User: The target is the HTH-type transcriptional regulator SarZ from Aerococcaceae: MNKIKEVESLKAYIGLKRTTNRIEADTRKLIAKYKLNMNEFAILEFLLHKGPATMQVLKEGILAANTSITYIVDKLCEKNYIVREFDSKDRRIINVSLTEQGRELISELFPIHAEQLTEAFEHISLEEMGQLRHLLKKINGISSNF

The starting antibody Fv, with its heavy chain (HC) and light chain (LC) each numbered sequentially: VH: QVQLQESGPGLVKPSETLSLTCTVSGFSVKNHSWHWVRQAPGKGLEWLGVILIGGTRYYNTPFTSRLTISVDTSKNQFSLKLSSVTAADTAVYYCARSTYGLPEHWGQGTLVTVSS VL: EIVLTQSPDFQSVTPKEKVTITCRASQSVYDRLHWYQQKPDQSPKLLIKHASTLESGIPSRFSGSGSGTDFTLTINSLEAEDAATYYCQQSKSDSPTFGQGTKLEIK

In silico complex, binder last:
Amino acid sequence: MNKIKEVESLKAYIGLKRTTNRIEADTRKLIAKYKLNMNEFAILEFLLHKGPATMQVLKEGILAANTSITYIVDKLCEKNYIVREFDSKDRRIINVSLTEQGRELISELFPIHAEQLTEAFEHISLEEMGQLRHLLKKINGISSNF
Amino acid sequence: QVQLQESGPGLVKPSETLSLTCTVSGFSVKNHSWHWVRQAPGKGLEWLGVILIGGTRYYNTPFTSRLTISVDTSKNQFSLKLSSVTAADTAVYYCARSTYGLPEHWGQGTLVTVSS
Amino acid sequence: EIVLTQSPDFQSVTPKEKVTITCRASQSVYDRLHWYQQKPDQSPKLLIKHASTLESGIPSRFSGSGSGTDFTLTINSLEAEDAATYYCQQSKSDSPTFGQGTKLEIK
Repeated sequence: MNKIKEVESLKAYIGLKRTTNRIEADTRKLIAKYKLNMNEFAILEFLLHKGPATMQVLKEGILAANTSITYIVDKLCEKNYIVREFDSKDRRIINVSLTEQGRELISELFPIHAEQLTEAFEHISLEEMGQLRHLLKKINGISSNF
Repeated sequence: QVQLQESGPGLVKPSETLSLTCTVSGFSVKNHSWHWVRQAPGKGLEWLGVILIGGTRYYNTPFTSRLTISVDTSKNQFSLKLSSVTAADTAVYYCARSTYGLPEHWGQGTLVTVSS
Repeated sequence: EIVLTQSPDFQSVTPKEKVTITCRASQSVYDRLHWYQQKPDQSPKLLIKHASTLESGIPSRFSGSGSGTDFTLTINSLEAEDAATYYCQQSKSDSPTFGQGTKLEIK
């Protein structure tokens, strides 16, 4: 029993890693056309969908391990895709938000990226996608109700 | 309301450079990607190239040595230069705004004739 | 280069008939196939994107289908204003290509 679970867990982990690496390789090629790296893209995508955010919220919300969030934000500010602004209600709070140019960029790029993802999952049905998402949530402890 | 207007000489001599400008109204040229497409008289559409947001350029393979696409943000324009033209370059030239990678909003087109 | 071959090159049709135009790609473009209409002396107009998604403001008599290499544009009840040349276009590669066009005339 324990040996079977161990072998299947290793196979599942390898499968997840290989799938992620393949999808990210395709994503890197796409965003490089716009002179972006994965970390810059992740911040722009987050801001498009979640709106303005503090540096702490960005750090927690993107999948960037061992990366200085400040450095990435500085690079995007230099490109004029994002801006730092003091919160109107609490000037101790600094929010990061999209500029108009940044919003137009990510609004053009994200649909193309989404199409690329649809192709990557071409052979997986909507039912199977639901099963996959459910299992991933269980692994991460997300499916519990309080 | 978005408007695109091509402008430039209607007649160009062989071996010279064809130069066209697209004037953009309603949008900032720096915030979008822009296509050039042409159509020889009585023929089909031929994609020439695109300039993406951020400045990256892609040109159709037969044109890579002759074509330059550029943006002038101060005039809110983008432009086409095609060097060493021949009669085969006689066409209606269209500029278009990119939407999700597709030429979607098109100008009226301008005929350029290459003749001595 | 991805070559798109349309059929037919030309078709003369009676109003209110159903018209079918095909586009065949030399290699798979998945759903990255789009249809344009160009009326005489006008610029092209996008009708359908991603094989089957109708653009806003385009009449419902137009529809598209297909995936991979074989695609179809259908006009279910042809109207006089539909007399035009129709082009397919792929966006799978970094160098988009157009089909050679299909000219529709009204009898």

All structures and binding effects here are computed, not measured.

Does HC I53M favour binding or disfavour it?

Expert: It is predicted to disfavour it strongly. HC Ile53, in CDR-H2, rests against target Leu105, whereas the methionine variant cannot be placed reliably. A compact, branched side chain may suit this spot better than a long, flexible one.

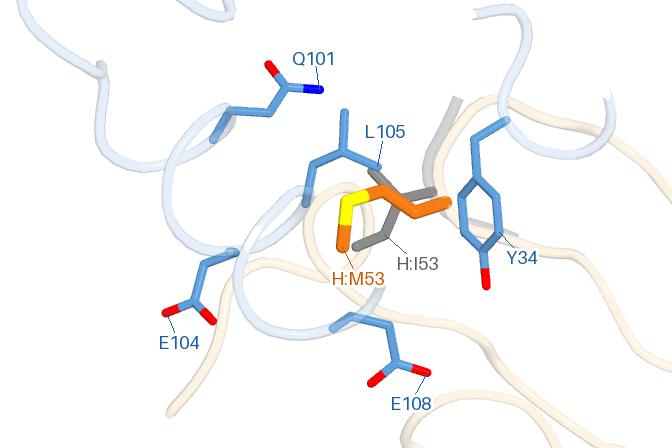
HC I53M laid onto the parent's pose near target Tyr34, Glu104 and Leu105, with the old side chain gray, the new one orange and target residues blue. Only one of the repeated predictions is pictured each time, with dashes for its possible hydrogen bonds; some don't hold up in repeat predictions, and the text doesn't count them.

User: Describe how the HC S98G variant binds compared with the parent sequence.

Expert: It is predicted to bind far more tightly, and becomes the parent sequence. HC Ser98 in CDR-H3 only grazes target Glu108, and glycine makes no lasting contact. However, HC Ser33 gains a hydrogen bond to Glu108, HC Thr99 settles against the same glutamate, and HC Tyr100 trades target Pro111 for Lys33. Removing the side chain may let the surrounding loops seat better.

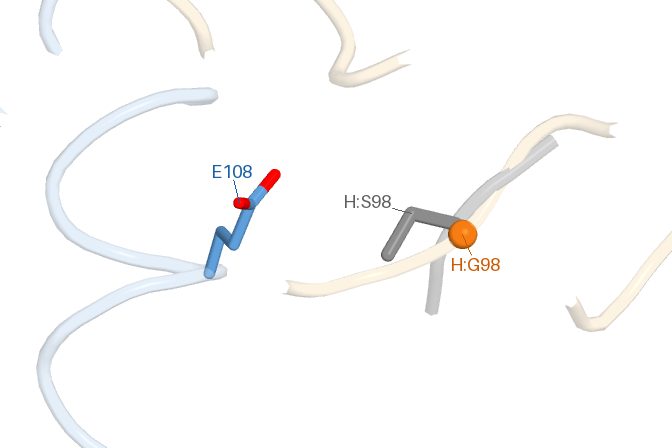
HC S98G beside target Glu108.

User: Does HC Y58L/LC D31S weaken binding?

Expert: No, it strengthens predicted binding, and both substitutions carry forward. HC Leu58 in CDR-H2 lies against target Lys33 as the tyrosine does, while LC position 31 has no stable contact either way. LC His50 loses its packing against target Glu115, and LC Lys92 its salt bridge to target Glu119. These contacts do not explain the gain, and neither substitution can be credited alone.

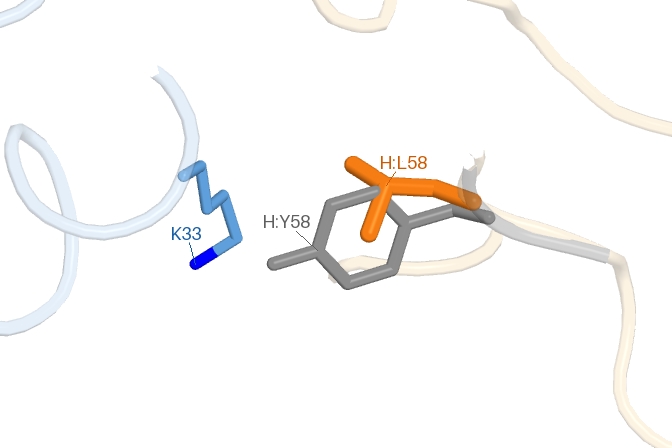
HC Y58L beside target Lys33.

User: Does HC T56Q/LC D94W make this antibody a weaker binder?

Expert: Yes, a much weaker one in the predictions. HC Thr56 hydrogen-bonds to the backbone of target Lys33, whose charged side chain pairs with LC Asp94. Glutamine and tryptophan still touch that lysine but make neither bond. The glutamine also meets target Lys35, to which HC Gly54 loses its backbone hydrogen bond. Giving up these polar interactions probably costs more than the packing returns.

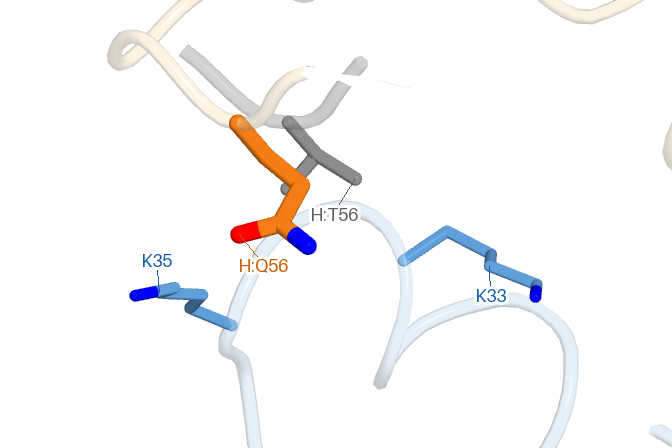
HC T56Q with target Lys33 and Lys35.

User: Does LC Y30N favour binding or disfavour it?

Expert: Neither, the predictions suggest, so the parent sequence stays. LC Tyr30 in CDR-L1 lies across target Glu119 and Glu122. Asparagine leaves Glu122 but keeps touching Glu119 and adds a hydrogen bond to it, which may be an even exchange.

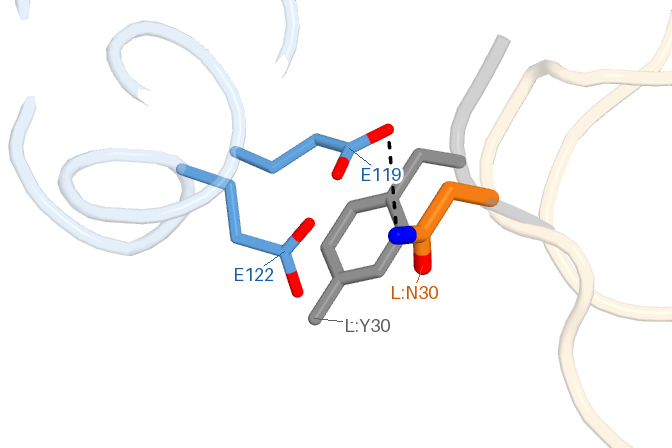
LC Y30N with target Glu119 and Glu122.

User: How does the LC R32K variant bind compared with the parent sequence?

Expert: It is predicted to bind about as well, and is not kept. LC Arg32 forms salt bridges with target Glu115 and Glu119. Lysine retains the Glu119 bridge and still leans on Glu115, so either positive side chain seems to serve this acidic stretch of helix.

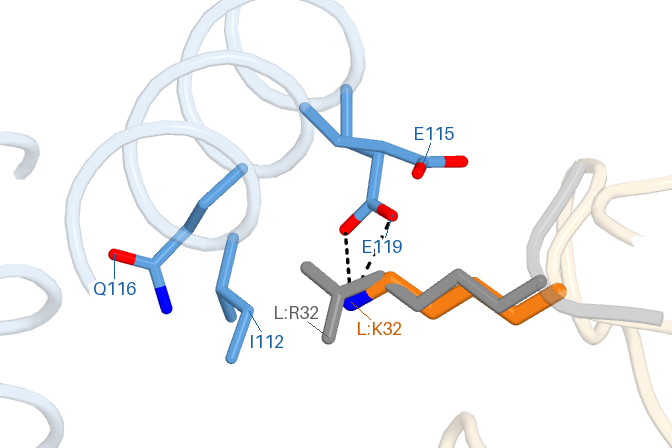
LC R32K with target Ile112, Glu115, Gln116 and Glu119.

User: Does HC T56D weaken binding?

Expert: Yes, computed binding falls sharply. HC Thr56 nestles against target Lys33 and bonds to its backbone, while aspartate only touches target Lys35. A likely reason is that threonine's hydroxyl can donate a hydrogen bond to a backbone carbonyl, which a charged carboxylate cannot.

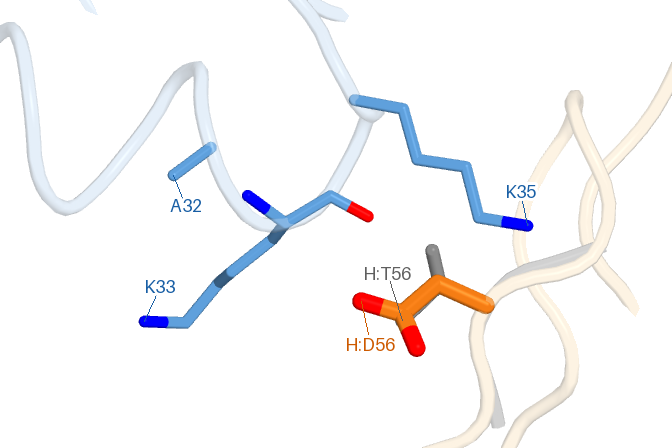
HC T56D with target Ala32, Lys33 and Lys35.

User: Does HC N31S/LC R32K make this a weaker binder?

Expert: Yes, it is predicted to be weaker. HC Asn31 in CDR-H1 touches target Gln101, whereas serine touches Glu104. HC Ile53 loses its own contact with Glu104, although HC Tyr100 gains a hydrogen bond to target Lys33. LC Lys32 again bridges to target Glu119 but not Glu115. Since LC R32K alone changes little, the cost seems to come from HC N31S or from the combination.

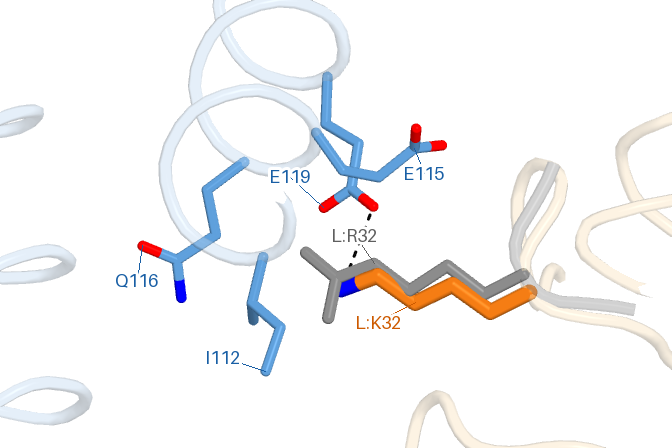
LC R32K near target Glu115 and Glu119.

User: Does HC N31Q/Y100Q favour binding or disfavour it?

Expert: It disfavours it, as modelled. HC position 31 moves from target Gln101 to Glu100 and Glu104. HC Gln100 keeps the tyrosine's contact with target Lys33, but loses Ile112 and the backbone hydrogen bond to Glu108. HC Ile53 also shifts from target Glu104 to Tyr34 and Glu108. Either substitution could be responsible for the decline.

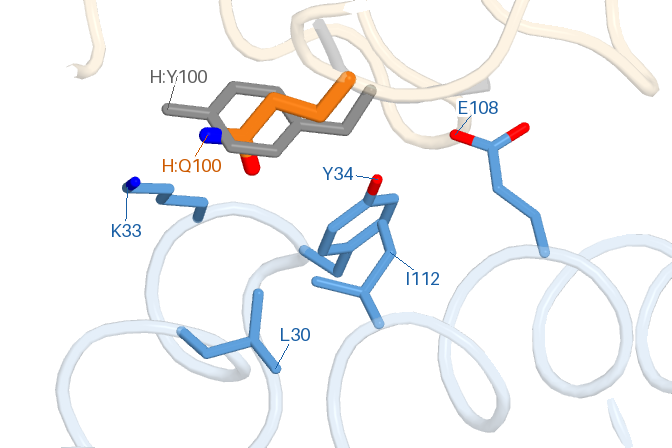
HC Y100Q with target Lys33, Glu108 and Ile112.

User: Describe how the HC K30R variant binds relative to the parent sequence.

Expert: Its expected binding is essentially the same, so lysine stays. Both residues hydrogen-bond to target Gln101 through their own backbone, which probably explains why the side-chain swap matters little.

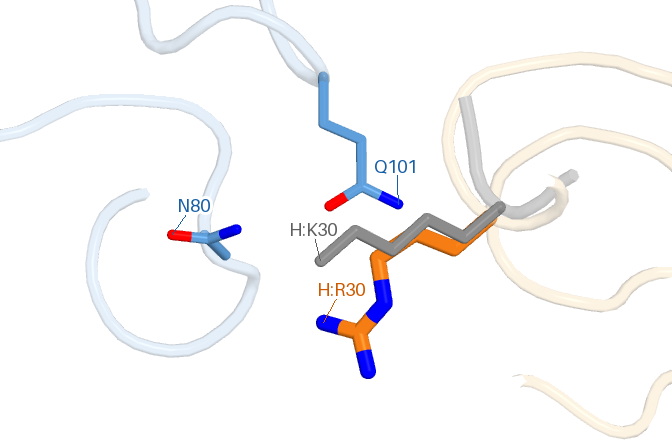
HC K30R with target Asn80 and Gln101.

User: Does HC T99R/Y100L weaken binding?

Expert: No, it is predicted to strengthen it, and this variant becomes the parent sequence. HC Thr99 touches only target Glu108, while arginine also runs along Ile112 and forms a salt bridge with Glu115. LC His50 regains its packing against that glutamate.

HC Leu100 gives up the tyrosine's backbone bond to target Glu108 and its close fit against Lys33 and Ile112, merely brushing these residues, Leu30 and Tyr34. A long, positive side chain on the acidic helix plausibly outweighs that loss, but no variant separates the two substitutions.

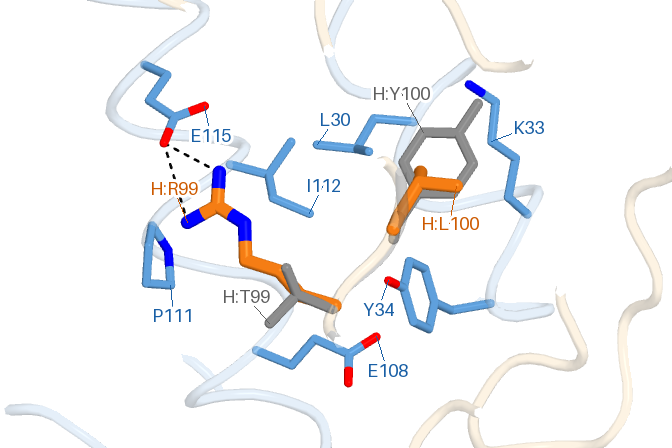
HC T99R/Y100L with target Lys33, Glu108, Ile112 and Glu115.

User: Does HC T56I make the antibody a weaker binder?

Expert: Yes, weaker by prediction. Isoleucine is branched like threonine and sits against target Lys33 and Lys35, but has no hydroxyl to bond with the Lys33 backbone. Glutamine and aspartate also lose this bond, which suggests that packing does not replace it.

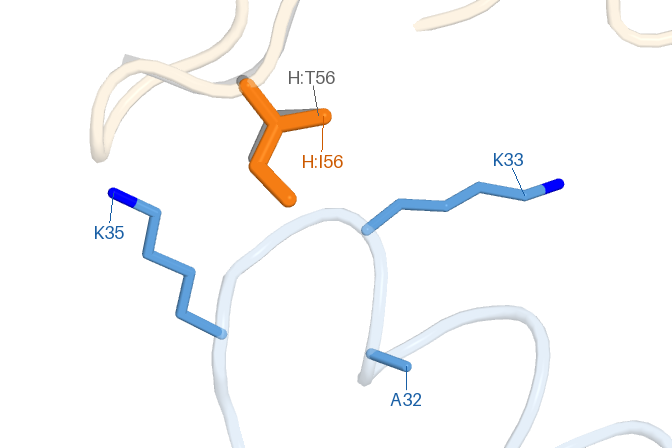
HC T56I with target Ala32, Lys33 and Lys35.

User: Does LC Y30P/D94S favour binding or disfavour it?

Expert: It is computed to disfavour it. LC Pro30 keeps the tyrosine's contact with target Glu119 but not Glu122. In CDR-L3, LC Ser94 offers target Lys33 a hydrogen bond in place of aspartate's salt bridge. The lost charge pairing, the reduced packing or both may account for the drop.

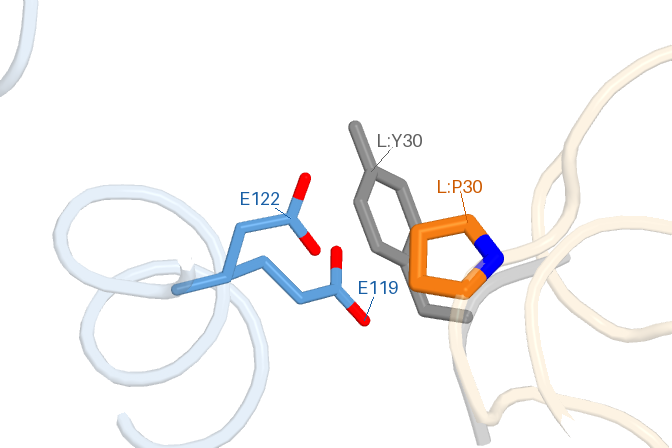
LC Y30P with target Glu119 and Glu122.

User: How does the HC S33A variant bind compared with the parent sequence?

Expert: It is predicted to bind more weakly. HC Ser33 in CDR-H1 hydrogen-bonds to target Glu108, which alanine hardly reaches. Since the substitution removes only a hydroxyl, that bond appears to be a real contributor in the model.

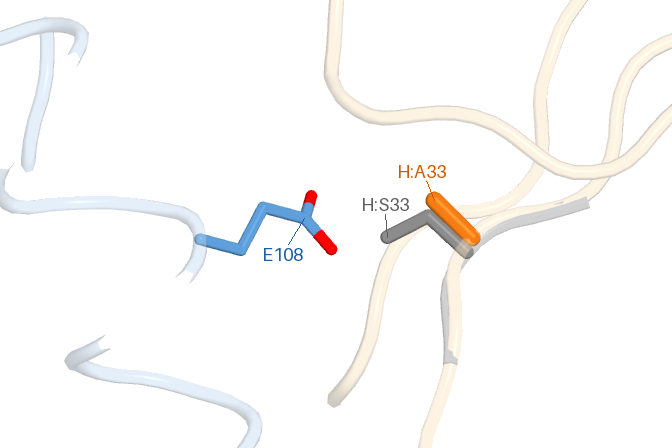
HC S33A beside target Glu108.

User: Does HC I53H/R99K weaken binding?

Expert: Yes, it is expected to. HC His53 keeps isoleucine's contacts with target Glu104 and Leu105, adds Tyr34 and Gln101, and bonds to the Gln101 backbone, while HC Lys30 loses its bond to that residue. HC Lys99 still lies along target Glu108 and Ile112 but lacks arginine's salt bridge to Glu115, against which LC His50 no longer packs. A broader footprint at one position does not ensure a gain, though the cost cannot be assigned to either substitution.

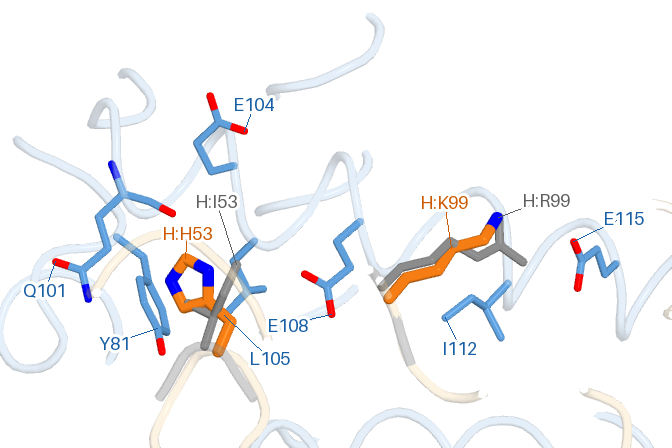
HC I53H/R99K with target Gln101, Glu104, Leu105, Glu108, Ile112 and Glu115.

User: Does HC L52D/I53T make this a weaker binder?

Expert: Yes, predicted binding is far weaker. In the parent sequence, HC Leu52 covers target Lys33 and Tyr34, and HC Ile53 covers target Glu104 and Leu105. The variant has no dependable bound arrangement, so its contacts are unknown. Making this nonpolar pair charged and polar presumably spoils hydrophobic packing.

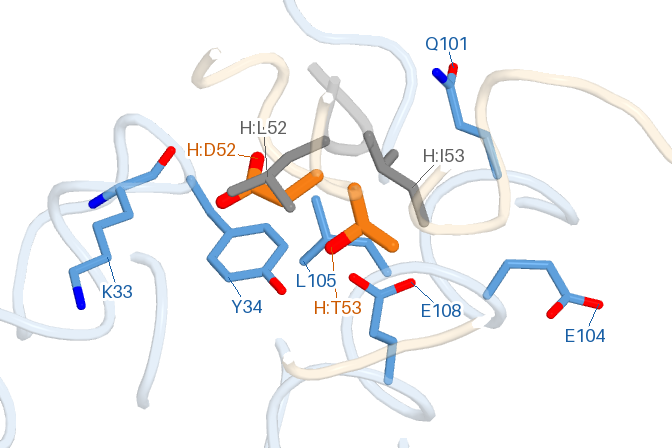
HC L52D/I53T laid onto the parent's pose near target Lys33, Tyr34, Glu104 and Leu105.

User: Which variant ranks best overall?

Expert: The one combining HC Y58L/S98G/T99R/Y100L with LC D31S. It is predicted to bind far better than the start, and its interface is modelled with confidence.

Its sequence: VH: QVQLQESGPGLVKPSETLSLTCTVSGFSVKNHSWHWVRQAPGKGLEWLGVILIGGTRLYNTPFTSRLTISVDTSKNQFSLKLSSVTAADTAVYYCARGRLGLPEHWGQGTLVTVSS VL: EIVLTQSPDFQSVTPKEKVTITCRASQSVYSRLHWYQQKPDQSPKLLIKHASTLESGIPSRFSGSGSGTDFTLTINSLEAEDAATYYCQQSKSDSPTFGQGTKLEIK

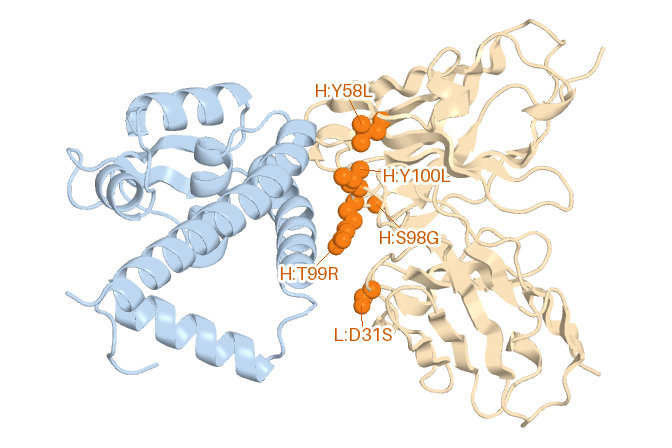
The whole final complex, with the target pale blue, the antibody pale orange and side chains that differ from the start as orange spheres.

User: What does this target want from a binder?

Expert: Along the target's acidic helix, the predictions favour hydrogen-bond donors and positive charge. That means a hydroxyl at HC 33 for Glu108, and arginine or lysine at LC 32 for Glu119. In CDR-H3 they favour glycine at HC 98, and the pairing of HC Arg99, which reaches target Glu115, with HC Leu100.

Around target Lys33, Tyr34 and Leu105, they favour branched, nonpolar side chains at HC 52 and 53, and threonine at HC 56 to bond with the target backbone. Aspartate at LC 94, opposite target Lys33, and asparagine at HC 31, against target Gln101, also look worth keeping, though that evidence comes only from paired substitutions.

HC 30 tolerates arginine, and LC 30 asparagine. The predictions argue against removing the hydroxyl at HC 33 or 56, placing methionine at HC 53, or making HC 52 and 53 polar together.